# Design review: a minibinder against MecI

The target is MecI, the methicillin resistance regulatory protein from Bacillota.

Target sequence: MEQIKLFDSEIKIMELLWDNGPTSAKNLSVMAQDRTGWNKNTTYTIIKKLIEKNAVKREEPNFVCIPLITREQVQLAETSNLINKLYKGSKKLFFASFIQNENLSKEEIEELRRIIEKNGK

Starting binder, 94 residues: SSREKYINKKIGELEEAVDEFSALFKKMNVESSKELKEYFKKNPEDEKLFDRLIHRALFYIVQLQKEAPNNEEAKKVIKKGLFLLIKAFLLMSN

Predicted starting complex, target first:
Amino acid sequence: MEQIKLFDSEIKIMELLWDNGPTSAKNLSVMAQDRTGWNKNTTYTIIKKLIEKNAVKREEPNFVCIPLITREQVQLAETSNLINKLYKGSKKLFFASFIQNENLSKEEIEELRRIIEKNGK
Amino acid sequence: SSREKYINKKIGELEEAVDEFSALFKKMNVESSKELKEYFKKNPEDEKLFDRLIHRALFYIVQLQKEAPNNEEAKKVIKKGLFLLIKAFLLMSN
Repeated sequence: MEQIKLFDSEIKIMELLWDNGPTSAKNLSVMAQDRTGWNKNTTYTIIKKLIEKNAVKREEPNFVCIPLITREQVQLAETSNLINKLYKGSKKLFFASFIQNENLSKEEIEELRRIIEKNGK
Repeated sequence: SSREKYINKKIGELEEAVDEFSALFKKMNVESSKELKEYFKKNPEDEKLFDRLIHRALFYIVQLQKEAPNNEEAKKVIKKGLFLLIKAFLLMSN
């Protein structure tokens, strides 16, 4: 299934739909204003963009918005690029920085060290 | 507040992912890439779960770092999630 790339604002609307199920555009605007402070015109613009992307359909006459993509699809799309960069980048330097900057327990440090030693790299 | 409830929900989502991830690591009991590959050959549904947990944990970590960078409860759960992600990536390196 093709990945659909969403802006953060679009994800916030999708989260409302996944949490509440099919929801009218009016109710979405109330929820979004309560959560983010956006005016309803901002929410309606975002809903229009989601429809254009085939992430949402809107049914008449009550303007009920129905999510067409899953939470898992969006999670995959949002994280794939970052995961690829970690594989391409110097992940050992990244992991070393995490270990140095965090108060990891002796057990946690030993656990990571055993994996590194067993993999030989 | 509604914003506070929104952030707490995301913290809860990451906590749930961290708990599942931790339980899966305990179940697999692997310490090398070879052991992980052998485990997944015998347990293909756990490979699907492992992949989903990586994406789910990373998604909420990124969102919480953007939305609540100074939230101490979020920082605690992000640290746990990052540890599990680092462990996962190290095991998948070979």

The site is mostly helical. Binder helix 1 meets a charged patch around target Glu15, Asp19 and Arg35. Helix 3 lies along the target from Gln75 to Ile83, and helix 4 covers hydrophobic target residues including Phe95, Phe98, Leu112 and Ile116.

All structures and binding outcomes here are computed, not measured. Each round makes replacements in the parent sequence, the best binder so far.

## Round 1

When introduced together, lysine 9 to tyrosine and leucine 90 to phenylalanine are predicted to improve binding. On helix 1, Tyr9 trades a salt bridge to target Asp19 for a hydrogen bond and adds packing against Glu15 and Arg35. On helix 4, Phe90 keeps target Phe95 and Ile116, leaves Leu112, and reaches Lys91, Lys92 and Gly120. Both rings cover more surface, so either may be responsible. Both are carried forward.

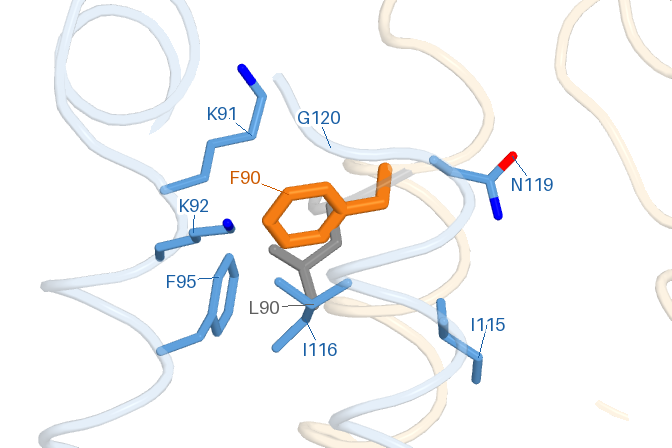
Leucine 90 to phenylalanine, with the old side chain gray, the new one orange, and target residues including Lys91, Phe95 and Ile116 blue. Only one of the repeated predictions is pictured each time, with dashes for its possible hydrogen bonds; the description keeps to bonds found in a majority of the models.

## Round 2

For this binder, phenylalanine 83 to valine is predicted to be roughly binding-neutral. The smaller helix 4 side chain loses target Glu111 but still touches Leu112, suggesting that the full ring is dispensable. The parent sequence keeps Phe83.

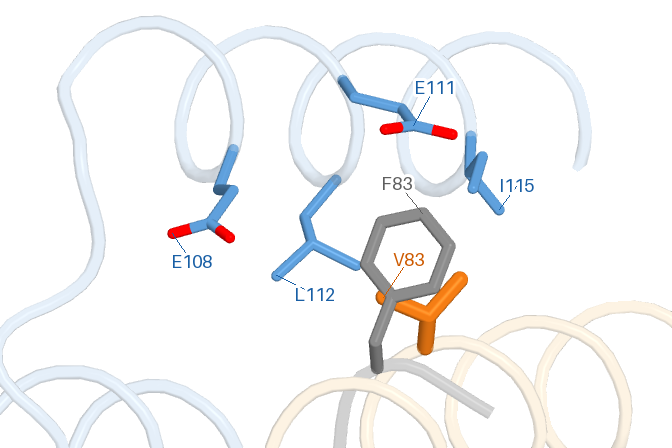
Phenylalanine 83 to valine, beside target Glu111 and Leu112.

## Round 3

The mutant combining phenylalanine 59 to tryptophan, lysine 80 to arginine and phenylalanine 90 to leucine should bind less avidly than the parent sequence, by prediction. Trp59 on helix 3 keeps the old ring's contacts and adds target Val74, while neither residue at binder position 80 holds a contact. Leu90 regains target Leu112 but withdraws from Lys91, Lys92 and Gly120, a plausible but unisolated cause. None is kept.

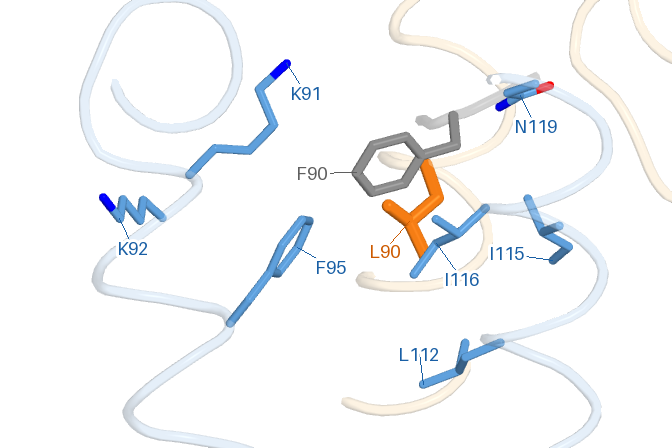
Phenylalanine 90 to leucine, among target Lys91, Phe95, Leu112 and Ile116.

## Round 4

The predicted consequence of serine 33 to tyrosine with isoleucine 86 to methionine is roughly preserved binding. Ser33 on helix 2 only grazes target Asn119, whereas Tyr33 hydrogen-bonds to it through the backbone. Binder Met86 exchanges target Ile116 for Phe98 and Ile99, apparently an even hydrophobic trade. The parent sequence stands.

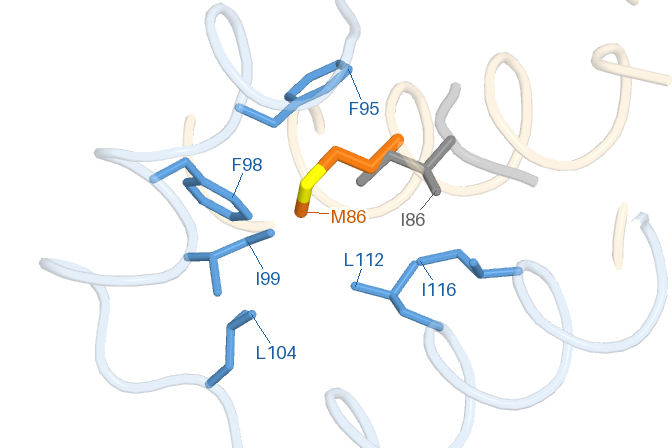
Isoleucine 86 to methionine, with target Phe95, Phe98, Ile99 and Leu112.

## Round 5

Introduced together, leucine 58 to valine, phenylalanine 89 to leucine and phenylalanine 90 to leucine are predicted to impair binding severely. In the parent sequence, Leu58 and Phe89 both rest on target Ile83, while Phe90 spans target Lys91 and Ile116. Shrinking all three may remove too much packing, but the variant cannot be placed reliably, and no single replacement can be blamed. The set is dropped.

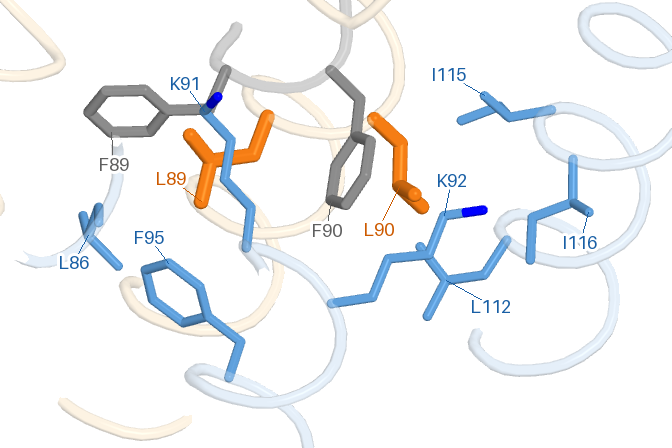
Phenylalanines 89 and 90 to leucine, near target Leu86, Phe95 and Ile116.

## Round 6

For this binder, arginine 56 to glutamate, leucine 82 to valine and isoleucine 86 to lysine are expected to hinder binding greatly. No dependable complex emerges. In the parent sequence, Arg56 lies against target Gln75, Leu82 against Phe98, and Ile86 among Phe95, Leu112 and Ile116. Burying a lysine charge in that last patch is probably costly, though the other replacements may contribute. All are discarded.

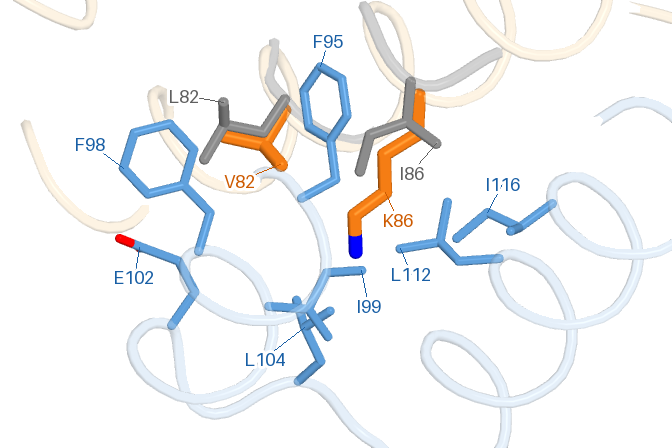
Isoleucine 86 to lysine and leucine 82 to valine, overlaid on the earlier pose beside target Phe95, Phe98 and Leu112.

## Round 7

The mutant with serine 33 to valine, valine 62 to methionine and glutamine 63 to histidine is expected to bind more avidly than the parent sequence. Binder Val33 gains packing and a backbone hydrogen bond with target Asn119. On helix 3, the longer Met62 reaches target Thr79 and Leu82, where valine only brushes the latter, and His63 makes faint contacts where glutamine has none. Closer packing may explain the gain. All three are carried forward.

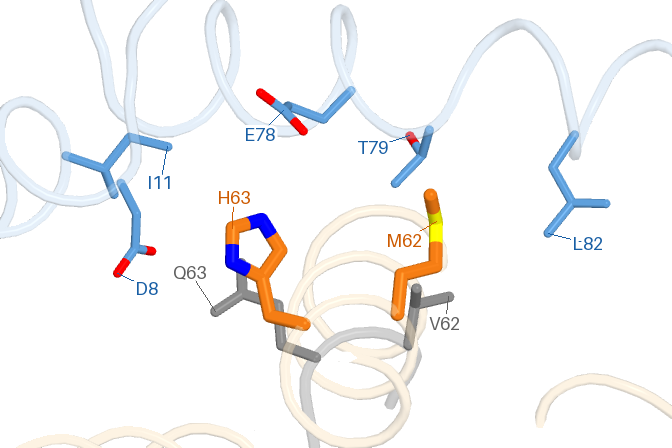
Valine 62 to methionine and glutamine 63 to histidine, facing target Glu78, Thr79 and Leu82.

## Round 8

The modelled consequence of histidine 55 to tryptophan, leucine 58 to isoleucine and phenylalanine 59 to lysine is greatly weakened binding. The original helix 3 residues cover a target surface including Ile11, Leu76, Leu82 and Ile83. Added bulk, altered branching and a new charge could each spoil that fit, but the variant's placement is too uncertain to tell. The parent sequence is unchanged.

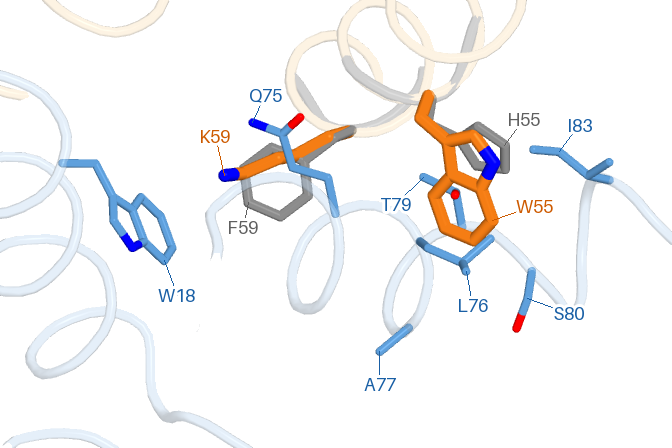
Histidine 55 to tryptophan and phenylalanine 59 to lysine, overlaid on the earlier pose beside target Gln75, Leu76 and Ile83.

## Round 9

When introduced into this binder, tyrosine 6 to glutamine, arginine 56 to glutamate and isoleucine 86 to methionine sharply impair predicted binding. There is no trustworthy bound structure. Met86 is tolerated in round 4, so suspicion falls on Glu56 and on the loss of Tyr6, which leans on target Lys12 and hydrogen-bonds to Glu15. Nothing is retained.

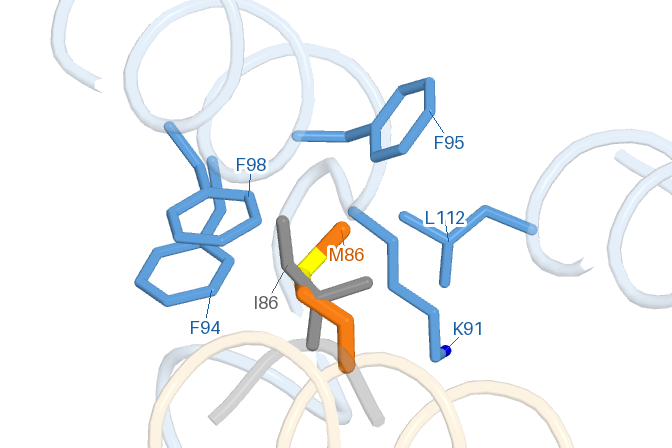
Isoleucine 86 to methionine, near target Phe94, Phe95 and Phe98.

## Round 10

For this binder, arginine 56 to glutamate alone is predicted to hinder binding. Contact with target Gln75 persists and an apparent repulsion from target Arg71 disappears, so the contacts do not explain the loss. It suggests that Glu56 accounts for part of the larger declines in rounds 6 and 9. Arg56 stays.

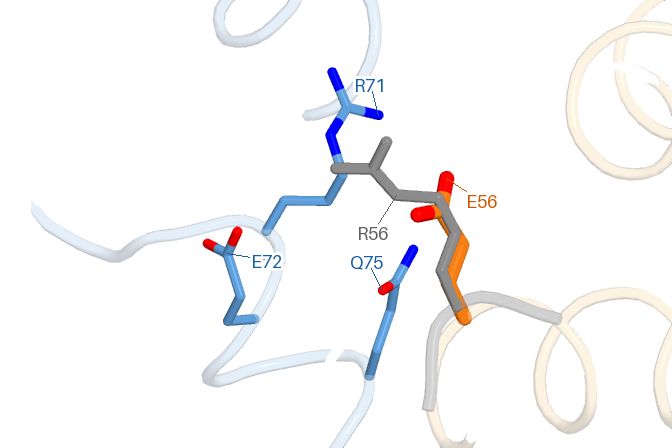
Arginine 56 to glutamate, with target Arg71, Glu72 and Gln75.

## Round 11

The mutant carrying glutamate 13 to aspartate, leucine 82 to isoleucine and leucine 91 to asparagine is predicted to bind far less avidly than the parent sequence. Asp13 on helix 1 escapes the like charge of target Asp19. However, binder Ile82 loses target Phe94, and the polar Asn91 loses target Ile115. Thinner hydrophobic packing along helix 4 is a likely cause, and the set is rejected.

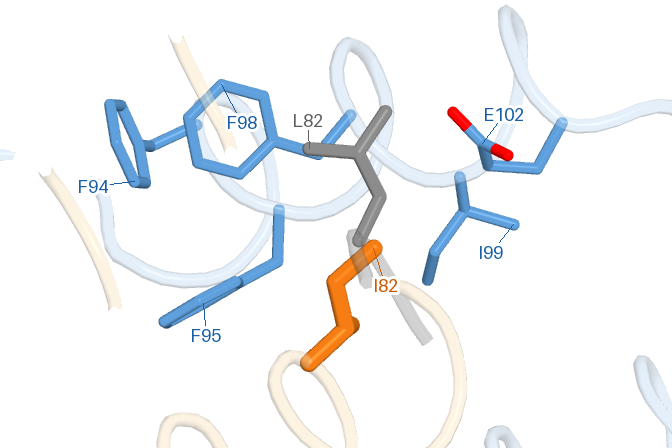
Leucine 82 to isoleucine, beside target Phe94 and Phe98.

## Round 12

The expected consequence of tyrosine 9 to lysine, arginine 56 to lysine and phenylalanine 90 to leucine is weakened binding. Binder Lys9 recovers its salt bridge with target Asp19 but gives up Glu15 and Arg35. Lys56 still meets target Gln75, while Leu90 touches only target Ile115 and Ile116. This agrees with round 1 without separating the two rings. The parent sequence holds.

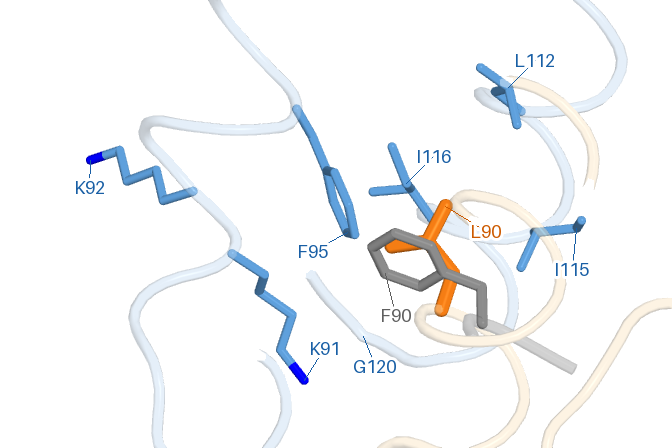
Phenylalanine 90 to leucine, with target Lys91, Phe95, Ile115 and Ile116.

## Round 13

Introduced alone, phenylalanine 89 to leucine is predicted to improve binding. Leu89 keeps target Leu86, exchanges Ile83 and Tyr87 for Lys91 and Phe94, and adds a backbone hydrogen bond to Lys91. Binder Ile54 meanwhile picks up target Ile83. The smaller side chain may let helix 4 seat better, and the loss in round 5 probably reflects the other replacements or their combination. Leu89 is carried forward.

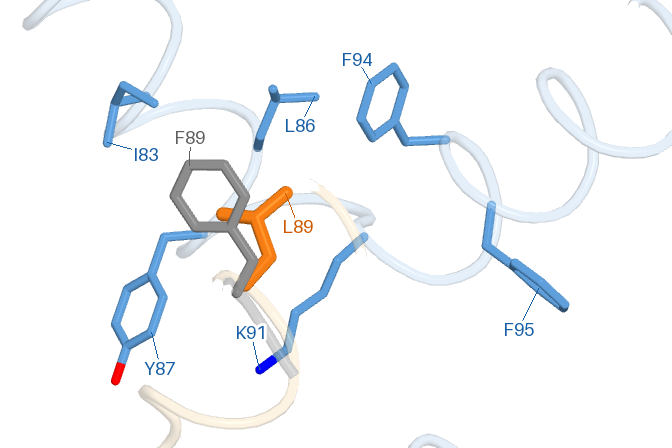
Phenylalanine 89 to leucine, among target Leu86, Tyr87, Lys91 and Phe94.

## Round 14

For this binder, valine 33 to tryptophan, lysine 79 to glutamate and phenylalanine 90 to glutamate greatly hinder predicted binding. The binder shifts, and all three positions disengage. Trp33 loses target Asn119, Glu79 on helix 4 forfeits the salt bridge to target Glu108, and Glu90 abandons the ring's packing. Charge reversal beside an acidic patch and lost hydrophobic surface may both matter. None is adopted.

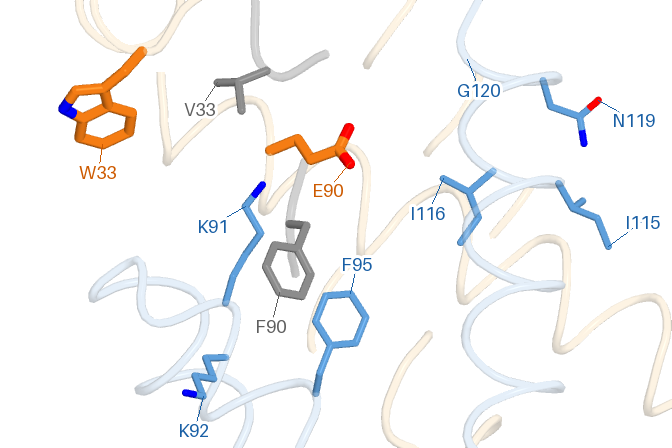
Phenylalanine 90 to glutamate and valine 33 to tryptophan, near target Lys91, Ile116 and Asn119.

## Round 15

The leucine 89 to tyrosine mutant is expected to bind less avidly than the parent sequence. Tyr89 adds hydrogen bonds to the target backbone at Leu86 and Gly89, but binder Ile54, Lys79 and Leu82 lose target Ile83, Phe98 and Phe94, respectively. As with phenylalanine, a ring here seems to cost packing elsewhere. Leu89 remains.

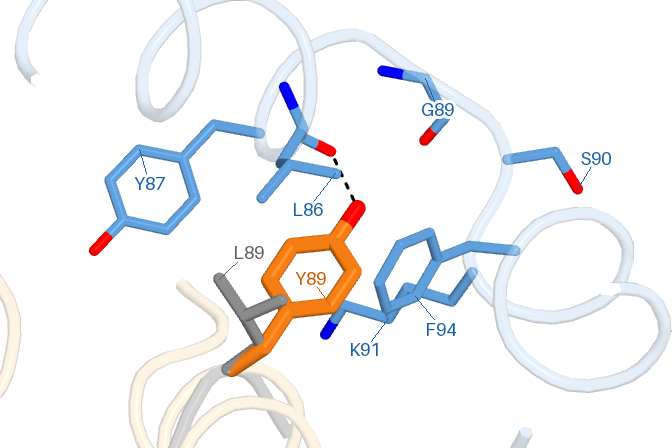
Leucine 89 to tyrosine, beside target Leu86, Tyr87 and Gly89.

## Round 16

The computed consequence of lysine 5 to arginine, leucine 82 to lysine and leucine 89 to arginine is much weaker binding. Position 5 on helix 1 remains peripheral. Binder Lys82 gains a salt bridge to target Glu102 but loses Phe94, and Arg89 brings positive charge beside target Lys91. Charged side chains probably suit these hydrophobic positions poorly. The parent sequence is retained.

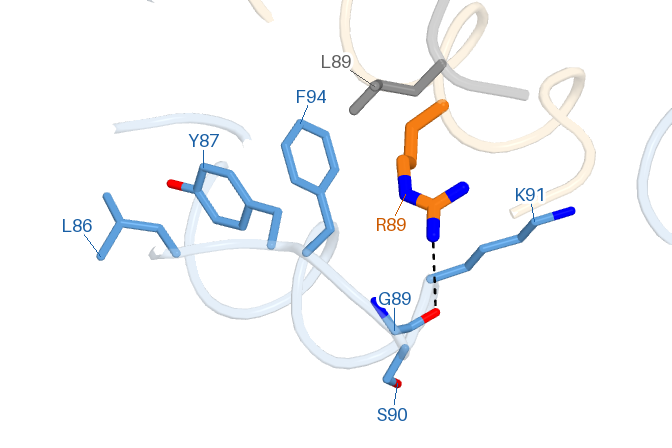
Leucine 89 to arginine, with target Gly89, Lys91 and Phe94.

## What MecI wants from a binder

The best design comes from round 13 and is predicted to bind far better than the start. It carries Tyr9, Val33, Met62, His63, Leu89 and Phe90, and its interface is modelled with confidence.

Final sequence: SSREKYINYKIGELEEAVDEFSALFKKMNVESVKELKEYFKKNPEDEKLFDRLIHRALFYIMHLQKEAPNNEEAKKVIKKGLFLLIKALFLMSN

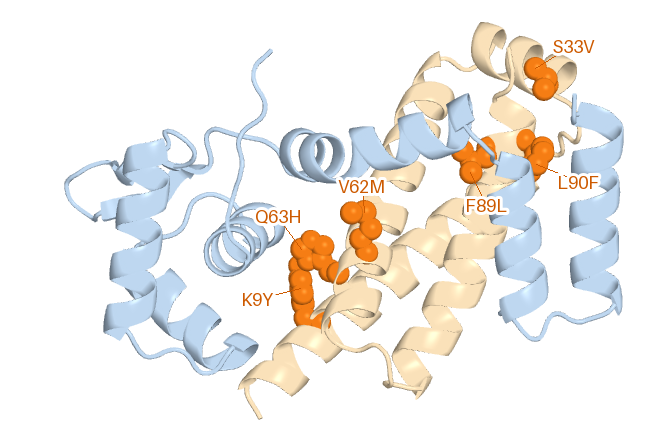
The final complex, with the target pale blue, the binder pale orange and side chains that differ from the start as orange spheres.

The predictions favor a hydrophobic face on binder helix 4: Leu82 and Ile86 against target Phe94 and Phe98, Phe90 against target Lys91 and Ile116, and Leu91 against target Ile115. The clearest preference is at binder position 89, where leucine outperforms both phenylalanine and tyrosine. Position 83 tolerates valine, and 86 appears to accept methionine.

On helix 3, they favor arginine over glutamate at 56, and keeping His55, Leu58 and Phe59. Binder Tyr6 and Tyr9 offer packing and hydrogen bonds around target Glu15 and Asp19, while Lys79 pairs with target Glu108. Apart from Arg56, support for these residues comes from grouped replacements, as it does for Val33, Met62, His63 and Phe90.

The predicted losses argue against charges at binder positions 82, 86, 89 and 90, a polar residue at 91, and reshaping several packed side chains at once. A new hydrogen bond or salt bridge is not expected to help if it costs the surrounding hydrophobic fit.